Side-chain replacements in a nanobody against a phage pyrimidine dimer DNA glycosylase

The target is a pyrimidine dimer DNA glycosylase from unclassified Caudoviricetes, possibly a single domain of it.

Target sequence: MTRINVVPASDLSQKELGGEWKELPRTFTLIKARVAKGQLPCDIKAPSEYVLGKGHVMFFFTRVKYLVDRYTELCNEMLNRGYKPNLEMFNDIIDDVESCIPLAWWGDYTPTASAIEMNVQRMIDNGTR

Starting nanobody, numbered sequentially along the chain like the target: QVQLVESGGGSVQAGGSLRLSCAASGSGFTIQKTGWYRQAPGKQRELVAAIKSDGTPNYADFVKGRFTISRDNAKNTVYLQMNSLKPEDTAVYYCKAFALLPGEKITVEFYWGQGTQVTVSS

In silico complex, binder last:
Amino acid sequence: MTRINVVPASDLSQKELGGEWKELPRTFTLIKARVAKGQLPCDIKAPSEYVLGKGHVMFFFTRVKYLVDRYTELCNEMLNRGYKPNLEMFNDIIDDVESCIPLAWWGDYTPTASAIEMNVQRMIDNGTR
Amino acid sequence: QVQLVESGGGSVQAGGSLRLSCAASGSGFTIQKTGWYRQAPGKQRELVAAIKSDGTPNYADFVKGRFTISRDNAKNTVYLQMNSLKPEDTAVYYCKAFALLPGEKITVEFYWGQGTQVTVSS
Repeated sequence: MTRINVVPASDLSQKELGGEWKELPRTFTLIKARVAKGQLPCDIKAPSEYVLGKGHVMFFFTRVKYLVDRYTELCNEMLNRGYKPNLEMFNDIIDDVESCIPLAWWGDYTPTASAIEMNVQRMIDNGTR
Repeated sequence: QVQLVESGGGSVQAGGSLRLSCAASGSGFTIQKTGWYRQAPGKQRELVAAIKSDGTPNYADFVKGRFTISRDNAKNTVYLQMNSLKPEDTAVYYCKAFALLPGEKITVEFYWGQGTQVTVSS
């Protein structure tokens, strides 16, 4: 399942880090599909805040700046741990996102205390903590 | 800290050729990929061709072998050779570079040129 975390990447377990790294690019693909259909940010019916269930990924569809920064943070954390992420793939994905997704979708996001607590509790419940 | 300067645009008859150049200057960066994009009036900007630092090219489907992207690492310059030009190729052509900045952490930067006009007459 695609899960976008809001805790620092340094706080993630190996399993959590690898999972998010592998799955986050799917969110870019979904956004690009909406753009290709001529949708605008105002057409996205997403929750007003970070949620874990239905709407989780859609919350981020208009927050492309957060997603790019997050993906970069994941890449850097993997390097810091001595893993070997595919940097060529990283470069291609980020370049493509910048080229294809209009500026209007490039919202930022600062995780709230509530969002962080929700994310941490989910990891505890899943037994990855 | 990267500046991109496009050149080589102009007017040409259908069937003709143009060669675009994108010269990169500046310091403190490593260019990973350079590409050409175009935007015709009333249309969205679209990829034409891109080339990675290792020389690997990528082309849009509409190119159909008519354009060739290449690089000269000594001059920090990327070229787009455009042959068999059609009126539909009329657009402003932009150079884009994707670069990594030096440091302990990866920092990603994107740079765009100001564009060069290509006009193809029937």

All structures and binding changes described here are computed predictions, not laboratory measurements.

The first design makes the nanobody replacements K33→R in CDR1 and F98→L in CDR3. K33 forms salt bridges with target D92 and D95, and F98 rests against target N91 and D95. The pair is predicted to be harmless but no help, and the starting nanobody remains the reference. In a shifted pose, R33 keeps the salt bridges and L98 lies against target F90 and N91. Preserving charge at one site and hydrophobicity at the other may suffice here, though opposing effects could also cancel.

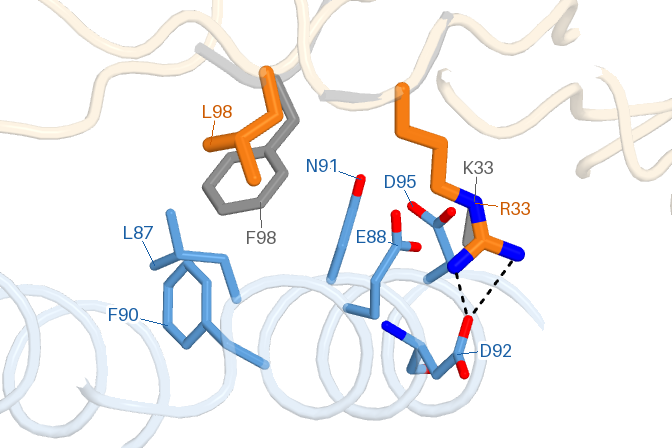
K33→R and F98→L near target F90, N91, D92 and D95, with the old binder laid onto the new pose, old side chains gray, new ones orange and target residues blue. Here and below, any dashes link polar atoms that lie close in one sampled model; some don't hold up in repeat predictions, and the text doesn't count them.

Next come I106→L and F110→R, both in CDR3. I106 touches target L79 and hydrogen-bonds through its backbone to target N76, while F110 lies across target I94, D95 and E98. Predicted affinity increases, and this design becomes the reference. The pose shifts and L106 only grazes the target. R110 still packs against I94, but also forms salt bridges with target D69 and E98 and a hydrogen bond to target T72. A positive charge plausibly suits these acidic surroundings better than a phenyl ring, although the two replacements are not separated.

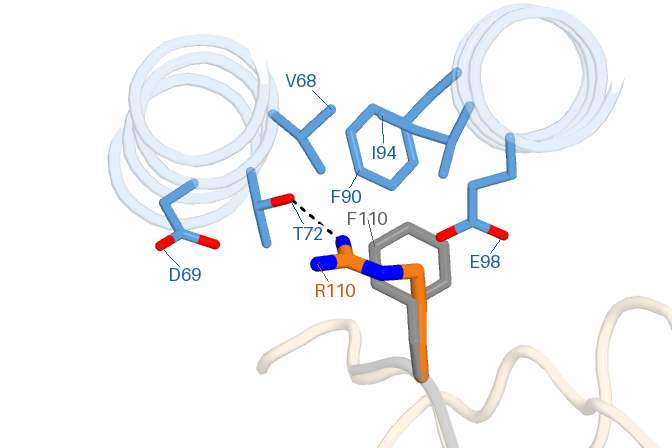
F110→R near target D69, T72, I94 and E98, with the old binder laid onto the new pose.

Another design couples K33→R with T107→S in CDR3. In the reference, K33 pairs with target D92 and D95, and T107 sits against target N76. The combination is disfavored by the calculation and is dropped. R33 extends its salt bridges to target E88, but nanobody K52 loses its own bridge to that residue, and S107 scarcely reaches N76. Competition for E88 or the loss of the threonine methyl group could be responsible.

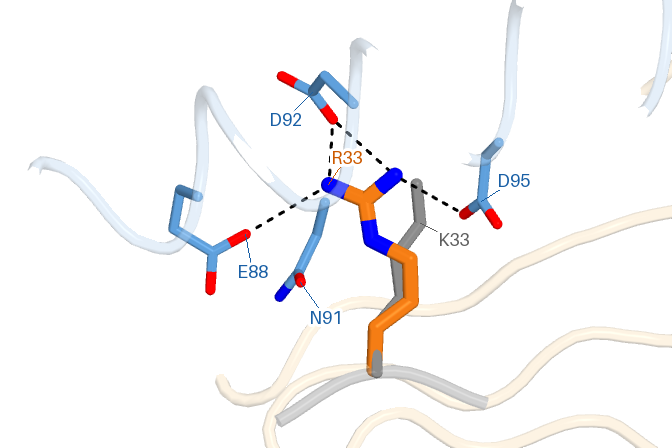
K33→R beside target E88, N91, D92 and D95.

K52→R alters a CDR2 lysine that forms salt bridges with target E88 and D92. This replacement is predicted to strengthen binding and is carried into the reference. R52 has the same partners, so the gain may come from geometry: the broad guanidinium group can offer a carboxylate more hydrogen bonds than the lysine amine can.

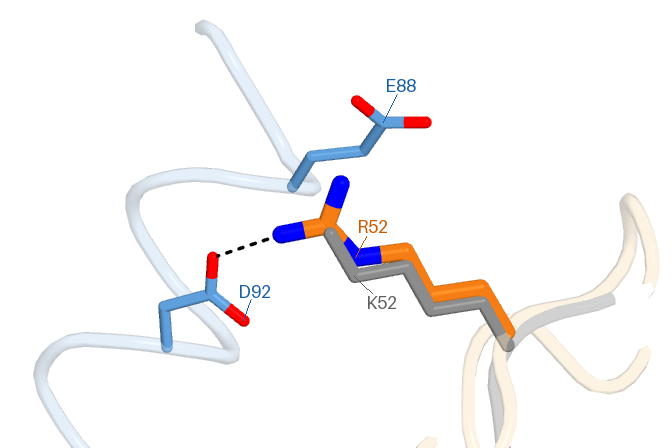
K52→R beside target E88 and D92.

The following design changes neighboring CDR3 residues with L106→F and T107→L. L106 makes only marginal contact with target N76 and L79, and T107 packs against N76. Predicted affinity decreases, so neither replacement is kept. F106 gains a backbone hydrogen bond to target N80 and L107 stays on N76, while nanobody L100 loses contact with target L87. The added bulk may disturb how the loop sits, but either replacement could be the cause.

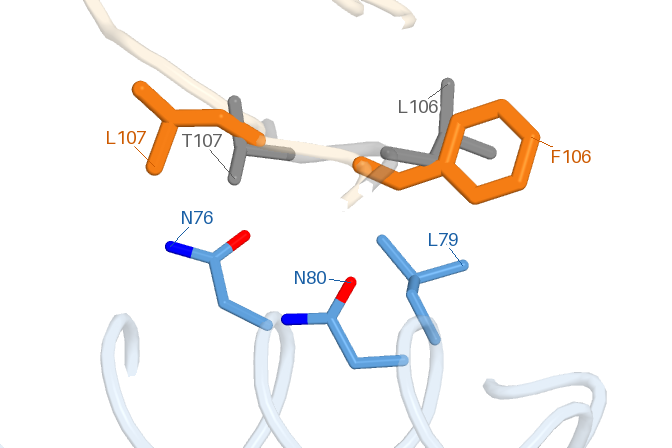
L106→F and T107→L near target N76, L79 and N80.

T107→L is then paired with P57→T in CDR2. T107 touches target N76, whereas P57 has no stable contact with the target. The pair is predicted to diminish binding sharply, and the reference stands. T57 remains out of contact, L107 still meets N76, and nanobody framework residue Y37 loses contacts with target D95, E98 and S99. Leucine at 107 is common to this design and the preceding one, which casts suspicion on it, but removing the proline may also loosen CDR2.

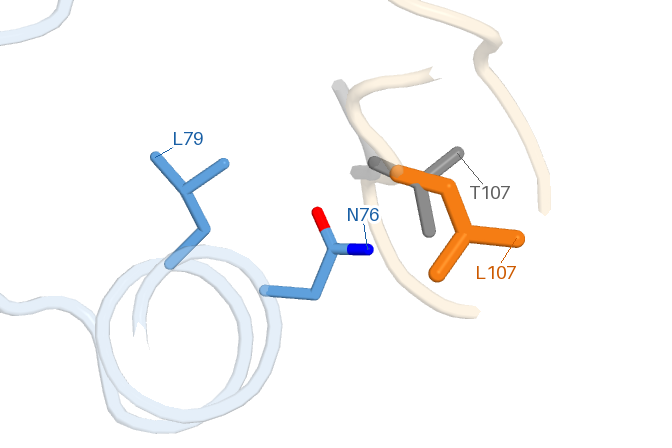
T107→L near target N76 and L79.

F98→W replaces a CDR3 ring that now packs against target F90, N91, I94 and D95. It is strongly disfavored by the calculation and is discarded. W98 keeps these neighbors and even adds a hydrogen bond to D95, while nanobody Y37 again loses contacts. The local interactions do not explain so large a drop, though the bigger indole may keep the surrounding surfaces from settling together.

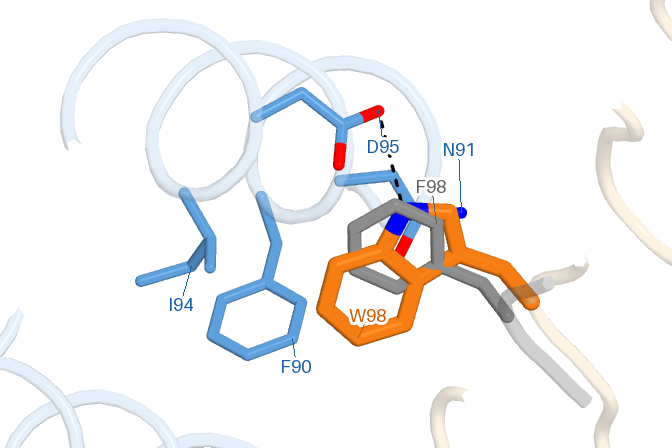
F98→W among target F90, N91, I94 and D95.

A further design combines F98→M and T107→I, replacing the ring on target F90, N91, I94 and D95 and the threonine on target N76. Together they are predicted to be very harmful and are not retained. The model cannot place this nanobody reliably, so no new contacts can be described. Both side chains are hydrophobic, which suggests that hydrophobicity alone is not enough at one or both sites.

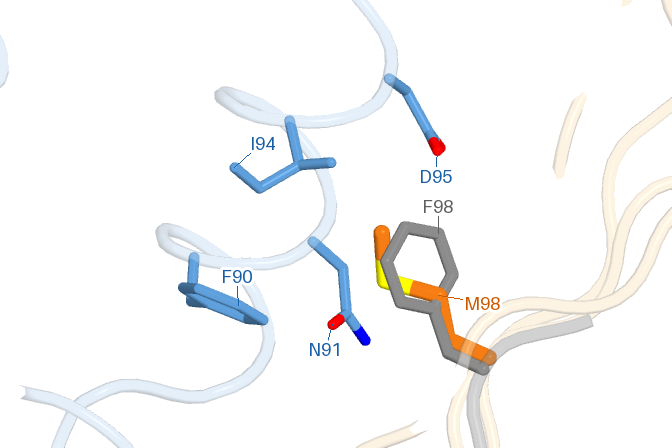
F98→M with target F90, N91, I94 and D95.

Q32→L in CDR1 is tested with P102→L in CDR3. Q32 only brushes target L87 and N91, and nanobody P102 has no lasting target contact. This design is predicted to boost binding and becomes the reference. L32 packs against target L87, as nanobody F98 and V108 now do, and R110 gains a hydrogen bond to target N91. Nanobody Y37 loses contacts here too, so these appear dispensable. A hydrophobic cluster around L87 is a likely reason for the gain, although L102, still out of contact, could contribute through the shape of the loop.

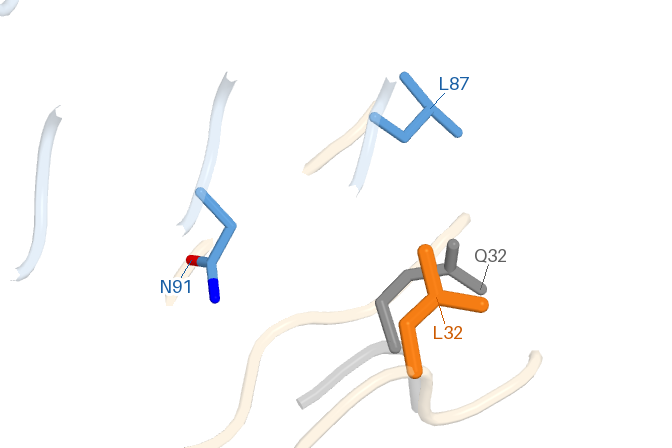
Q32→L near target L87 and N91.

E109→G removes a CDR3 side chain that has no consistent partner on the target. The replacement is predicted to be helpful and joins the reference. G109 makes no stable contact either, but its neighbor V108 now reaches target C75. Glycine may let the loop settle closer, and removing a negative charge may ease repulsion from the acidic target surface.

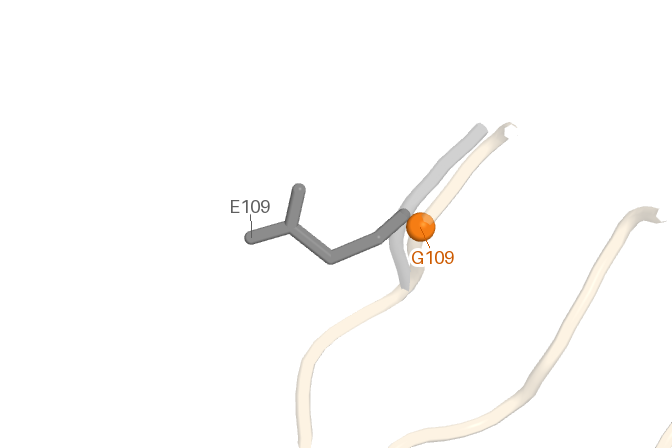
E109→G, with no target residue close enough to be drawn.

V108→I adds a methylene group to a CDR3 residue that packs against target C75, L87 and F90 and makes a backbone hydrogen bond to target N76. It is predicted to weaken binding, so valine stays. I108 keeps the hydrogen bond and the contacts with C75 and F90, but trades L87 for target T72, and nanobody R52 no longer packs against target E88. Valine probably fills this hydrophobic site already, leaving little room for a longer branch.

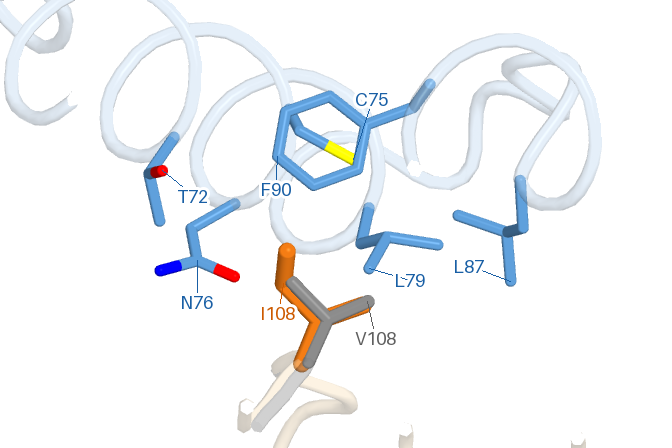
V108→I among target T72, C75, N76, L79, L87 and F90.

F98→Y and L106→S are introduced together in CDR3. F98 now contacts target L87, F90 and N91, and L106 is barely within reach of target N76 and L79. Predicted affinity decreases steeply, and the reference is unchanged. No reliable binding orientation emerges. A hydroxyl group may be costly to bury in the cluster around position 98, but an effect of serine on the loop cannot be excluded.

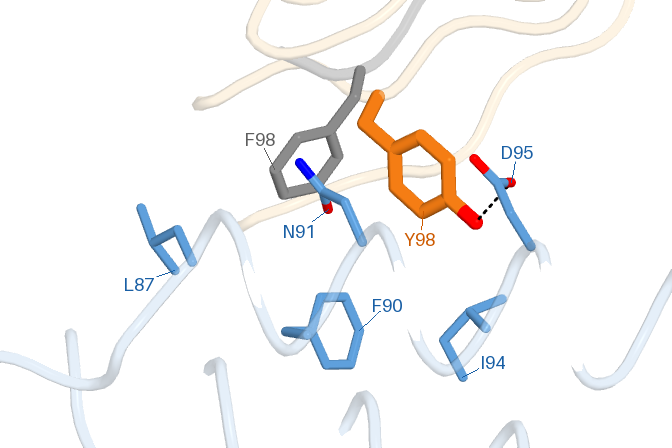
F98→Y with target L87, F90, N91, I94 and D95.

G28→D puts an acidic side chain at a CDR1 position with no persistent target contact. It is predicted to be harmless, with no clear benefit, and is not adopted. D28 also stays clear of the target, presumably too far away for its charge to matter.

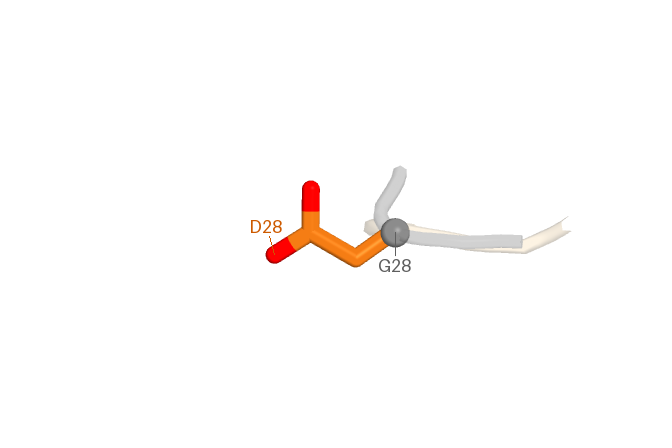
G28→D, with no target residue near enough to be shown.

R110→H replaces the CDR3 arginine, which now forms salt bridges with target D95 and E98, hydrogen-bonds to target N91 and packs against target I94. The change is predicted to weaken binding greatly, so arginine is retained. H110 preserves the N91 and I94 contacts but loses the salt bridges. Because histidine is shorter and mostly neutral, this points to charge and reach as the main requirements, in line with the earlier gain when F110→R was introduced alongside I106→L.

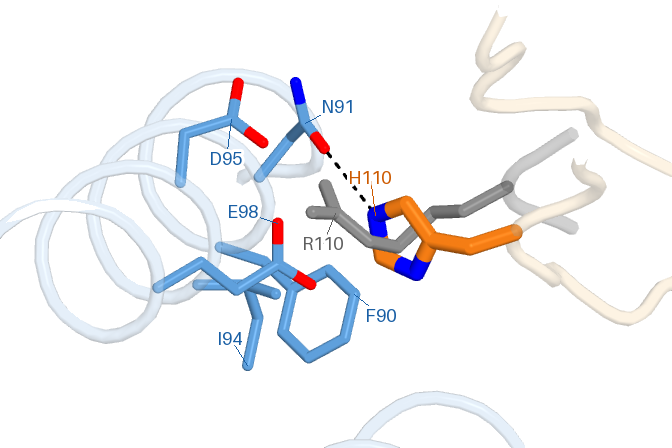
R110→H near target N91, I94, D95 and E98.

K105→Y exchanges a CDR3 lysine lying against target N80 for an aromatic residue. Predicted affinity is essentially unchanged, and the reference keeps lysine. Y105 rests on N80 as well, suggesting that this contact needs no positive charge.

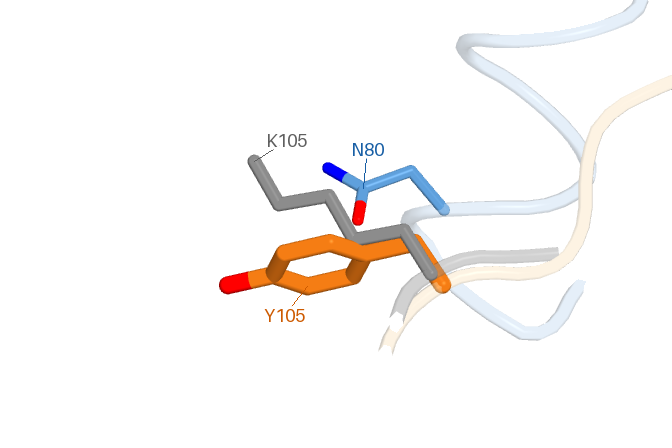
K105→Y beside target N80.

K33→Q substitutes a neutral amide for the CDR1 lysine that forms a salt bridge with target D92. It is predicted to be very harmful and is set aside. Q33 hardly touches target N91, D92 or D95, and nanobody K96 loses its salt bridge to target E98. Polarity alone appears unable to stand in for a positive charge facing these aspartates.

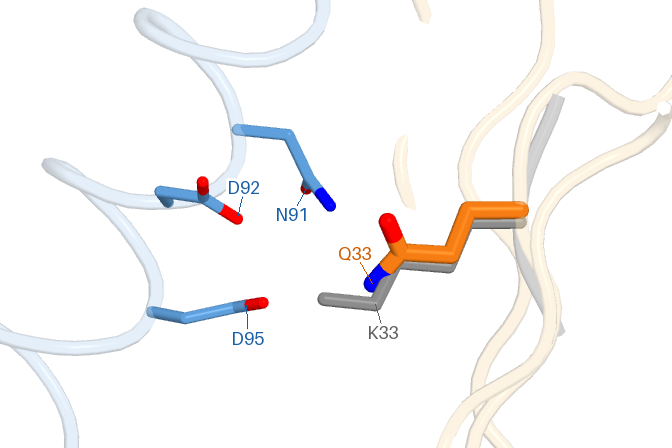
K33→Q near target N91, D92 and D95.

The best design overall is the reference established with E109→G, which carries Q32→L, K52→R, P102→L, I106→L, E109→G and F110→R. It is predicted to bind far more strongly than the starting nanobody, and its interface is modelled with confidence.

Final nanobody: QVQLVESGGGSVQAGGSLRLSCAASGSGFTILKTGWYRQAPGKQRELVAAIRSDGTPNYADFVKGRFTISRDNAKNTVYLQMNSLKPEDTAVYYCKAFALLLGEKLTVGRYWGQGTQVTVSS

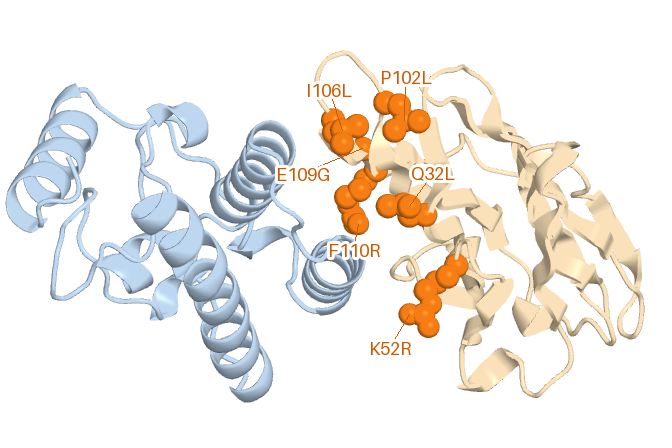
The whole final complex, with the target pale blue, the nanobody pale orange and side chains that differ from the start as orange spheres.

On this helical face of the target, the predictions favor long, positively charged side chains opposite the acidic residues. Nanobody R52 meets target E88, K33 meets target D92, and K96 and R110 meet target D95 and E98. Arginine is preferred to lysine at 52 but shows no advantage in the combinations tested at 33. Glutamine at 33 and histidine at 110 carry large predicted costs.

The predictions also favor closely fitted hydrophobic side chains on the patch formed by target C75, L87 and F90, supplied by nanobody L32, F98 and V108. Enlarging 98 to tryptophan or 108 to isoleucine is disfavored. Leucine at 98 is tolerated in an early paired design, whereas the pairs containing methionine or tyrosine fare very poorly. Target N76 is held by the V108 backbone and by T107, and every design that replaces this threonine is disfavored, though none changes it alone. Glycine is preferred to glutamate at 109, while positions 28 and 105 accept the replacements tested with little predicted effect.